Client: A phenylalanine on one of the target's helices sits at the heart of this site. The target is the anaerobic benzoate catabolism transcriptional regulator, and the binder is an antibody Fv.

Target: MSPESRRSNFKKLRKQLNVSQRKVSIDLGVSENHIRNIESGRGNPDIKLLFKMAMYYRKTAEELFPDLVEEAMSQTKLKIG

Starting design: VH: QVQLQESGPGLVKPSETLSLTCTVSGFSLSGAFWHWVRQAPGKGLEWLGVILSLGLTLYNTPFTSRLTISVDTSKNQFSLKLSSVTAADTAVYYCARLRNLTDFHWGQGTLVTVSS VL: EIVLTQSPDFQSVTPKEKVTITCRASQSVIELLHWYQQKPDQSPKLLIKHVTELESGIPSRFSGSGSGTDFTLTINSLEAEDAATYYCQQLFDLPFTFGQGTKLEIK

Computed backbone of the complex, before any changes:
């Protein structure tokens, strides 16, 4: 099970916007290492950064972070039950 | 053809809780960001907060202690509760969807007056 | 939080003339800035998204320009129906904020 397989193809998204991870980190006001970790699956955005990344890439949370959405939906089912 | 409609009492007494519901038709709540915005009479627009389809919320800082935004997926509705209201909370309240993660699609707005 | 300052607050204008409204952000919002039109007793209506992208159904007399901190909404040939209040909005950082508004009236 690989955390990296659960994240969107951020390299493709950055290529479409013609930006580097460094440019993304500058634009979003976070460290480049934090962006790298989030995109690779070794780290998670807080909810504020999640919104900023969604707005930046023009993608839904489901598209960017399918692993986080899947985990939250499992927890919601357990809480209801 | 997404439609959003605010509903709730138009008059609320000071110190009580303002409660509004946004009913969404033409689109499922999942996969979108749902917002509340208000506009005091003769004033500009003030963003209150957002809820993700998964129940995660963010509130504008002045409202963190008084504001609750919640979702009822079975009714395709999301709601706003603002506690301890004063006359300063009199406003038109809009629900809104962040469309295509770029822009707001607004409800019709509902005026809530806080008065004794 | 990011403050958006519009100029002018109010303008009385003649039909067919060019109107320019500015929006200045207290820090860069890159391209995540939108323009709305609001008429009395109506919800805001999106005109322009991402600084320059005209929303479907909006007349081509509306255009937007700018980047970073300085943005402009232009109405090239004002029509009577354009009397309204105009707002810029940034979606770069939370809390999302709006400009204070610019009210246009027809002479």
């Amino acid at each position: 099970m690989s955390p990296e397989s659960r994240r969107s193809n951020f390299k493709k998204l950055r290529k479409q916007l013609n930006v580097s991870q460094r440019k993304v980190s500058i634009d979003l006001g976070v460290s480049e290492n934090h962006i790298r970790n989030i995109e690779s699956g070794r780290g998670n955005p807080d909810i504020k950064l999640l919104f900023k990344m969604a707005m930046y890439y023009r993608k839904t949370a489901e598209e960017l972070f399918p692993d986080l959405v899947e985990e939250a939906m499992s927890q919601t089912k357990l809480k209801i039950g | 053809q997404v439609q959003l409609q605010e509903s709730g009492p138009g008059l609320v007494k000071p110190s009580e809780t303002l409660s509004l519901t946004c009913t969404v038709s033409g689109f499922s709540l999942s996969g979108a960001f749902w917002h509340w915005v208000r506009q005091a009479p003769g004033k500009g627009l003030e963003w209150l907060g957002v809820i993700l389809s998964l129940g995660l919320t963010l509130y504008n800082t002045p409202f963190t202690s008084r504001l609750t935004i919640s979702v009822d997926t079975s009714k395709n509705q999301f709601s706003l509760k603002l506690s301890s209201v004063t006359a300063a909370d009199t406003a038109v309240y809009y629900c809104a969807r962040l469309r295509n993660l770029t822009d707001f699609h607004w409800g019709q707005g509902t005026l809530v007056t806080v008065s004794s | 939080e990011i403050v958006l300052t519009q100029s002018p607050d109010f303008q009385s204008v003649t039909p067919k003339e060019k109107v320019t409204i500015t929006c200045r952000a207290s820090q860069s919002v890159i391209e995540l800035l939108h323009w709305y039109q609001q008429k009395p007793d109506q919800s805001p209506k999106l005109l322009i998204k991402h600084v320059t992208e005209l929303e479907s159904g909006i007349p081509s007399r509306f255009s937007g320009s700018g980047s970073g901190t300085d943005f402009t909404l232009t109405i090239n040939s004002l029509e009577a129906e354009d009397a309204a209040t105009y707002y810029c909005q940034q979606l770069f950082d939370l809390p999302f904020t709006f400009g204070q508004g610019t009210k246009l009236e027809i002479k």

How do they meet?

Consultant: Every structure here, and every gain, loss or tie, is computed rather than measured. Antibody residues carry H: or L: for heavy or light chain, numbered sequentially along each; target residues have no prefix.

That phenylalanine, Phe51, is surrounded by H:Phe33, H:Val50, H:Leu52, H:Leu58 and L:Leu94, while Met55 meets H:Leu98 and L:Leu91. Charges flank this hydrophobic patch: L:Asp93 pairs with Lys48 and Lys52, and L:Glu53 with Arg58. Each design is compared with the incumbent, the best so far.

Client: What about H: leucine 54 to serine with H: asparagine 100 to serine?

Consultant: The pair is expected to help, and becomes the incumbent. H:Ser54 keeps Met73 but gives up Val69. H:Ser100 brushes Arg58 and Thr60, where asparagine has no lasting contact, while H:Leu101 and H:Thr102 lose some packing on that target loop. These contacts don't explain the gain.

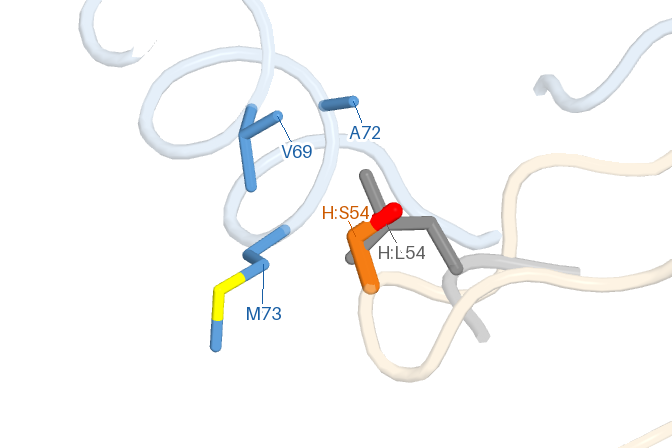
H: leucine 54 to serine beside Val69, Ala72 and Met73, with the old side chain gray, the new orange and target residues blue. The close-ups each come from a single predicted structure, whose polar contacts are dashed; only those that persist from model to model count as bonds in the text.

Client: And H: threonine 57 to alanine with H: serine 100 to glycine?

Consultant: Predicted binding is about the same, so the incumbent stays. The pose shifts, with H:57 grazing Leu78 instead of Ile47, and H:100 Met55 instead of Thr60. Such faint contacts probably contribute little.

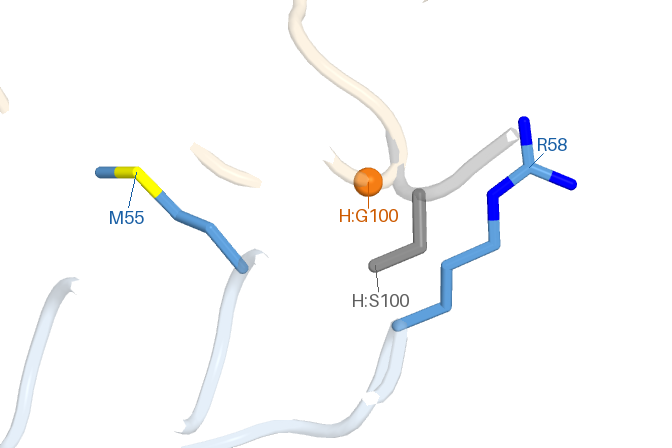
H: serine 100 to glycine near Met55 and Arg58, with the old binder laid onto the new pose.

Client: H: glycine 31 to threonine, plus H: glycine 55 to lysine?

Consultant: The modelled interaction holds level, and neither is kept. H:Lys55 reaches Thr76, a new contact, and H:Phe33 adds Ala61. However, H:31 no longer skims Thr60, and L:Asp93 loses its salt bridge to Lys52. The changes may cancel.

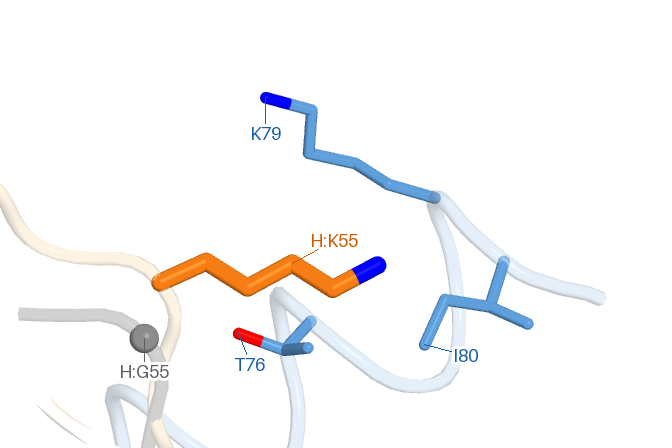
H: glycine 55 to lysine, with Thr76, Lys79 and Ile80.

Client: How about H: phenylalanine 33 to tyrosine and L: isoleucine 30 to threonine?

Consultant: No real change is expected, and the incumbent stands. In a shifted pose, tyrosine preserves the ring's packing on Phe51, Ala54 and Met55, adds Thr60, and hydrogen-bonds to the backbone of Lys59 and Ala61. The smaller, polar L:Thr30 lets go of Tyr56, possibly offsetting that.

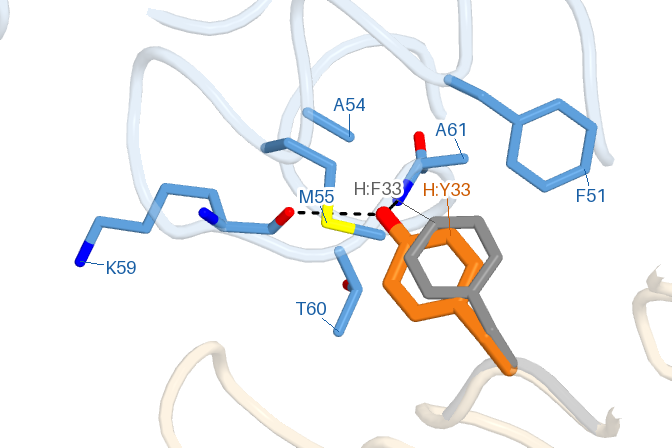
H: phenylalanine 33 to tyrosine among Phe51, Ala54, Lys59 and Ala61.

Client: H: valine 50 to leucine with H: leucine 98 to threonine?

Consultant: This design is predicted to bind worse and is dropped. The original residues rest against Phe51 and Met55, respectively. Disturbing that hydrophobic patch may be costly, but the new pose is too uncertain to show how.

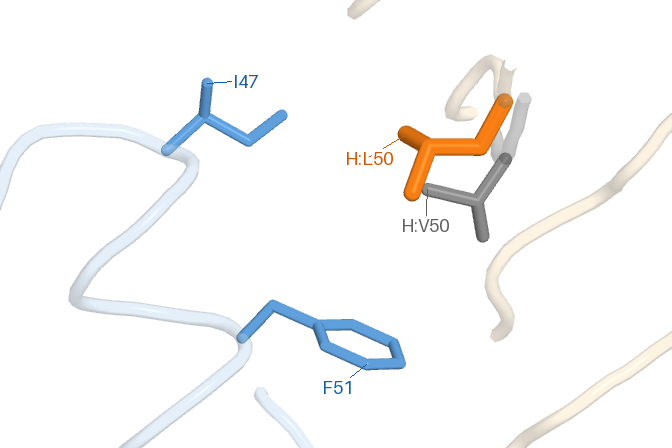
H: valine 50 to leucine near Ile47 and Phe51.

Client: What of H: leucine 56 to arginine and H: serine 100 to arginine?

Consultant: Together they are expected to hurt, so neither stays. In the incumbent, H:Leu56 lies on Ile47 and H:Ser100 sits by Arg58. The variant cannot be placed reliably, though added positive charge plausibly suits this lysine- and arginine-bearing surface poorly.

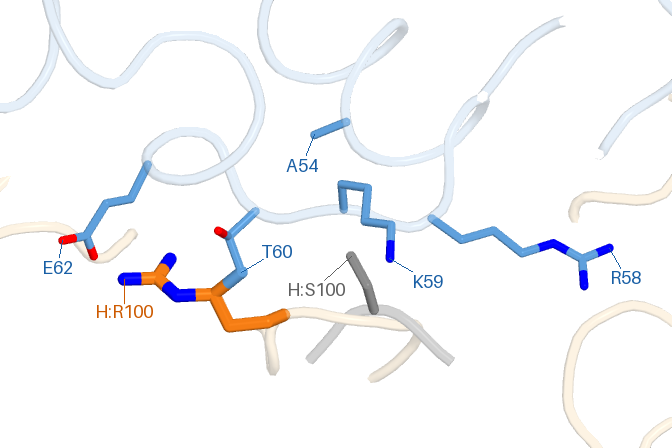
H: serine 100 to arginine beside Arg58, Lys59, Thr60 and Glu62.

Client: L: phenylalanine 92 to leucine with L: aspartate 93 to lysine?

Consultant: That design is far less likely to bind, by the model, and is set aside. L:Phe92 ordinarily contacts Asp27, while L:Asp93 bridges Lys48 and Lys52. No dependable pose emerges. Repulsion between lysines is a reasonable guess, although the edits aren't separated.

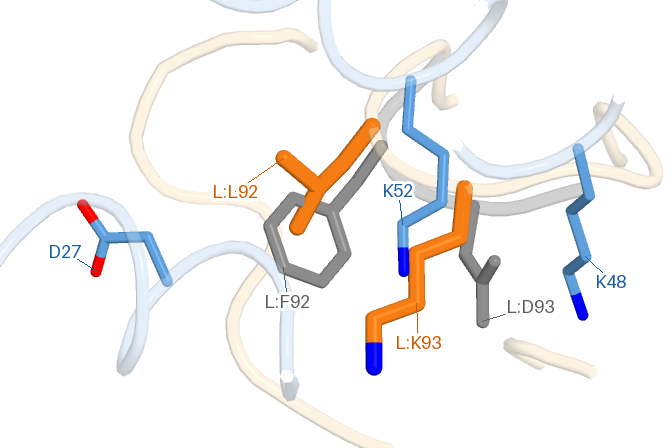
L: aspartate 93 to lysine and L: phenylalanine 92 to leucine, laid onto the earlier pose beside Asp27, Lys48 and Lys52.

Client: And H: valine 50 to threonine with H: serine 100 to glycine?

Consultant: Binding is predicted to stay similar, leaving the incumbent in place. Threonine, shaped much like valine, still meets Phe51, and glycine only skims the target loop, as serine does. H:Leu58 loses Ile47 and L:Leu94 its backbone hydrogen bond to Lys48, without evident net cost.

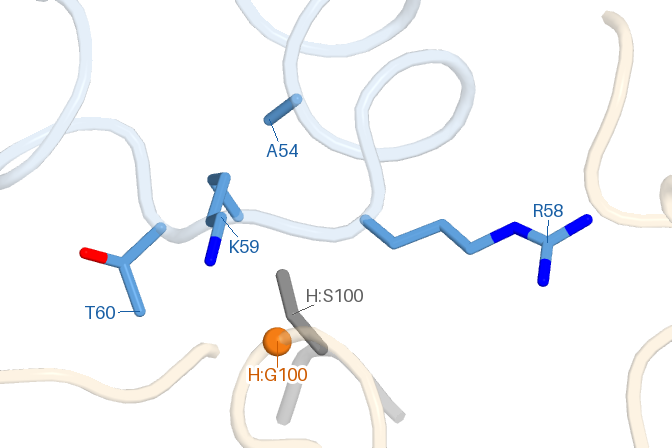
H: serine 100 to glycine near Ala54, Arg58, Lys59 and Thr60.

Client: Suppose H: phenylalanine 33 to tyrosine comes with L: isoleucine 30 to valine?

Consultant: The model gives a tie, so neither carries forward. Tyrosine keeps Phe51 and Ala54, trades Met55 for Thr60, and bonds to Ala61's backbone. L:Val30 meets Asp27 instead of Tyr56, and L:Phe92 adds Lys52. Either aromatic ring seems acceptable at H:33.

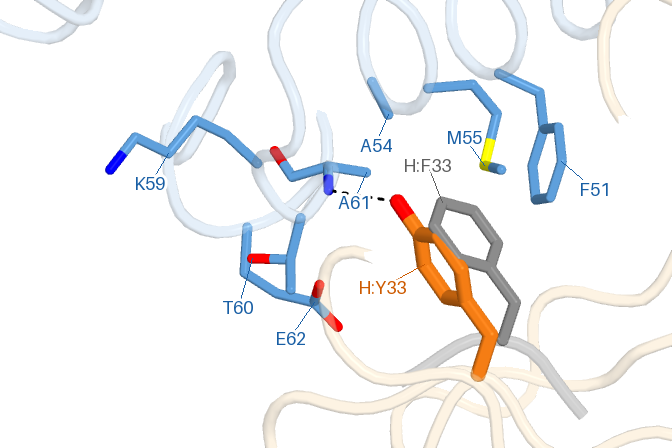
H: phenylalanine 33 to tyrosine, with Phe51, Ala54, Thr60 and Ala61.

Client: L: isoleucine 30 to leucine and L: phenylalanine 96 to leucine?

Consultant: The modelled interaction gets much stronger, making this the incumbent. L:Leu30 spans both Asp27 and Tyr56, and L:Leu96 reaches Phe51, where phenylalanine has no stable contact. H:Leu98 takes up Phe51 as H:Val50 releases it, and Lys52 gains L:Phe92 but loses its salt bridge. The leucines' shapes probably fit better, though neither can take sole credit.

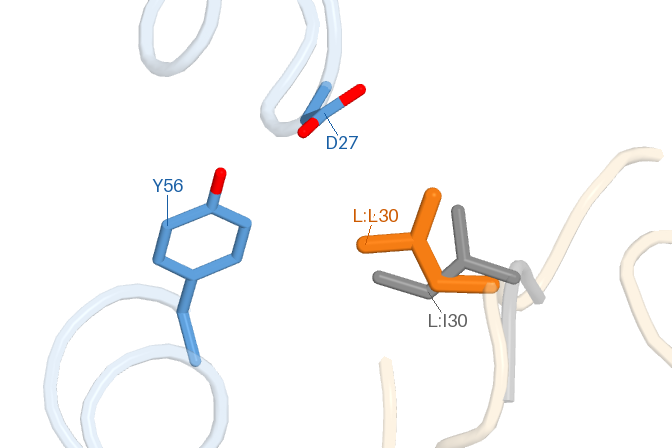
L: isoleucine 30 to leucine beside Asp27 and Tyr56.

Client: What about L: leucine 30 to isoleucine with L: aspartate 93 to glycine?

Consultant: This is predicted to diminish binding and isn't kept. Isoleucine holds Tyr56 but loses Asp27, and glycine cannot form the salt bridge to Lys48. L:Leu94's bond to Lys48 and H:Ser100's packing on Arg58 also go. Either edit could be responsible.

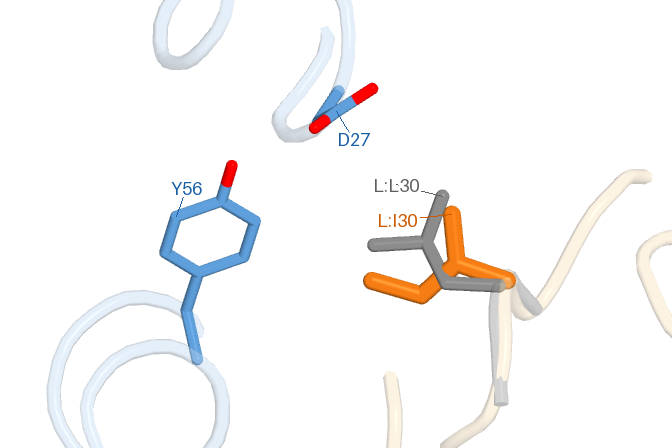
L: leucine 30 to isoleucine beside Asp27 and Tyr56.

Client: H: phenylalanine 33 to glutamine, plus H: tryptophan 34 to leucine?

Consultant: The modelled interaction gets weaker; the incumbent remains. Glutamine retains Phe51 but not Leu50 or Ala54, while H:Leu98 loses Phe51 and H:Ser100 loses Arg58. A flexible amide probably covers this patch less well than a ring. Neither residue at H:34 steadily contacts the target, but removing tryptophan could unsettle the antibody's own packing.

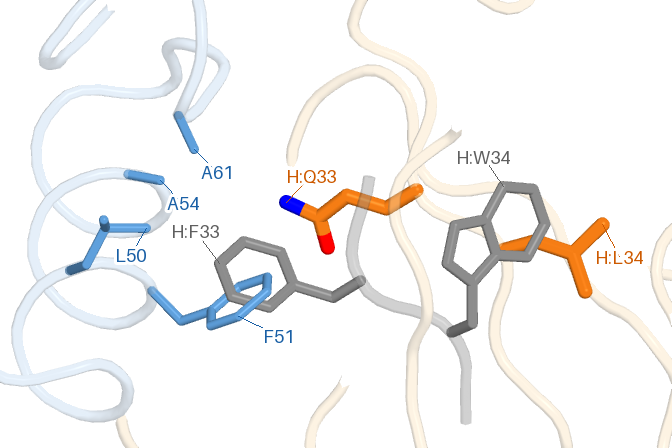
H: phenylalanine 33 to glutamine and H: tryptophan 34 to leucine, with Leu50, Phe51, Ala54 and Ala61.

Client: And H: leucine 98 to threonine with L: leucine 32 to glutamine?

Consultant: The expected effect is neutral, so neither is adopted. Threonine loses Met55 and only grazes Phe51, and H:Ser100 slips off Arg58. Perhaps in compensation, L:Gln32 keeps Met55 and adds a hydrogen bond to its backbone, while L:Asp93 regains its bridge to Lys52.

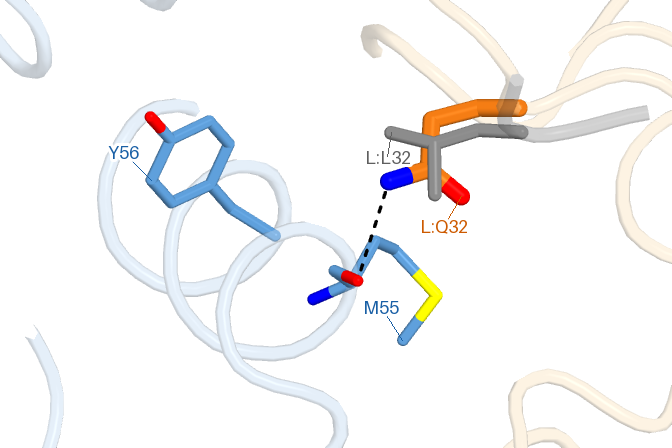
L: leucine 32 to glutamine near Met55 and Tyr56.

Client: H: phenylalanine 33 to tyrosine with L: aspartate 93 to asparagine?

Consultant: It is predicted to bind far worse and is discarded. Uncharged asparagine loses the Lys48 salt bridge, L:Leu94 loses its bond there, and H:Leu101 leaves Met55. Tyrosine exchanges Leu50 for a bond to Ala61's backbone. Since earlier designs tolerate that tyrosine, suspicion falls on the missing charge.

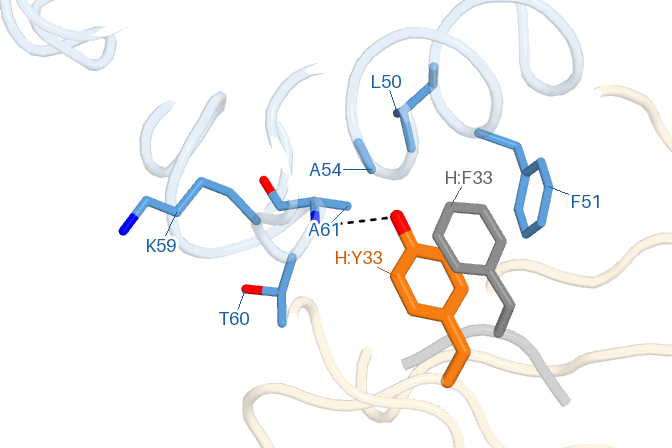
H: phenylalanine 33 to tyrosine among Leu50, Phe51, Ala54 and Ala61.

Client: How about H: leucine 101 to asparagine and H: threonine 102 to glycine?

Consultant: They are predicted to boost binding, and this becomes the incumbent. H:101 gives up Met55 and Arg58, and H:102 its faint touch on Arg58. Elsewhere, H:Ser100 bonds to Lys59's backbone, H:Leu56 meets Ala72, and L:Asp93 bridges Lys52 again. The benefit may be indirect, with a more pliable loop letting other residues settle.

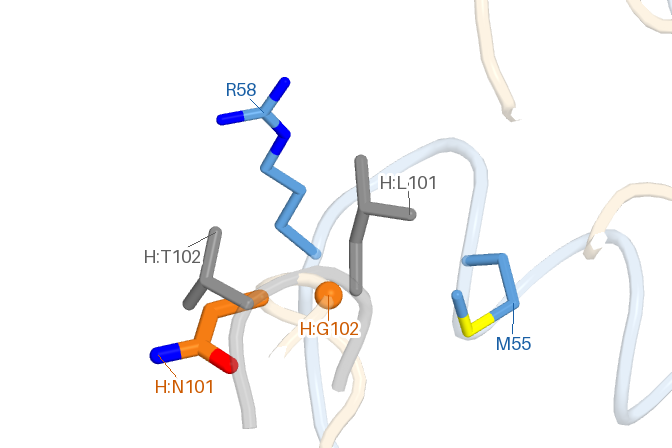
H: leucine 101 to asparagine and H: threonine 102 to glycine near Met55 and Arg58.

Client: H: leucine 98 to phenylalanine with L: histidine 50 to glutamine?

Consultant: These are expected to hurt greatly, so the incumbent stays. Phenylalanine still contacts Phe51 and Met55. Glutamine keeps the hydrogen bond to Arg58 but leans on Met55 instead, and H:Leu52 gains Ile47. Crowding or lost packing on Arg58 may matter, but the contacts don't explain so large a drop.

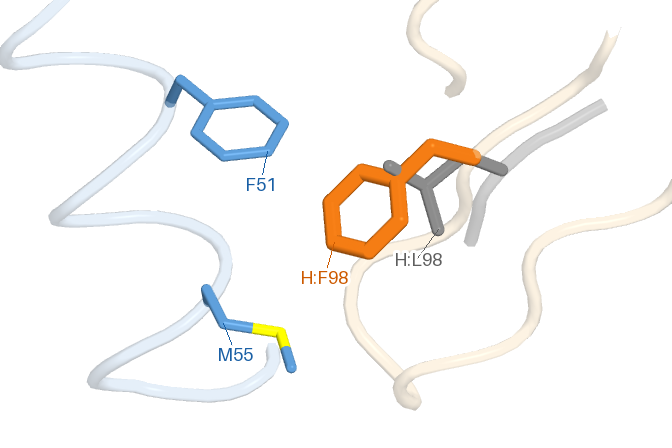
H: leucine 98 to phenylalanine beside Phe51 and Met55.

Client: Which design comes out best?

Consultant: The one carrying H:Ser54, H:Ser100, H:Asn101, H:Gly102, L:Leu30 and L:Leu96. It is predicted to bind far better than the start, with a confidently modelled interface.

Its sequence: VH: QVQLQESGPGLVKPSETLSLTCTVSGFSLSGAFWHWVRQAPGKGLEWLGVILSSGLTLYNTPFTSRLTISVDTSKNQFSLKLSSVTAADTAVYYCARLRSNGDFHWGQGTLVTVSS VL: EIVLTQSPDFQSVTPKEKVTITCRASQSVLELLHWYQQKPDQSPKLLIKHVTELESGIPSRFSGSGSGTDFTLTINSLEAEDAATYYCQQLFDLPLTFGQGTKLEIK

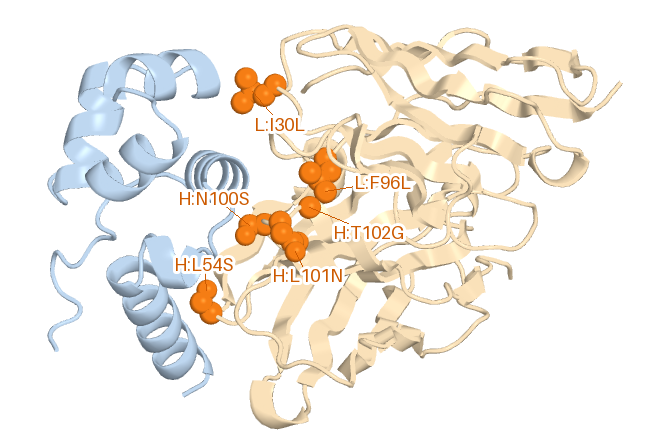
The whole final complex, target pale blue and binder pale orange, with side chains that differ from the start as orange spheres.

Client: So what does this target want?

Consultant: The predictions favor hydrophobic cover for Phe51 and Met55: an aromatic ring at H:33 and leucines at H:98, L:91, L:94 and L:96. Alongside, they favor leucine at L:30 against Asp27 and Tyr56, aspartate at L:93 for Lys48 and Lys52, and L:His50 with L:Glu53 at Arg58. Small or polar residues suit H:100 through H:102.

They disfavor replacing L:Asp93 most consistently, since every design that does so falls behind. Also treat warily arginines at H:56 and H:100, glutamine at H:33 or L:50, leucine at H:34, and extra bulk at H:50 or H:98. Because the edits come in pairs, each single-position preference remains an inference.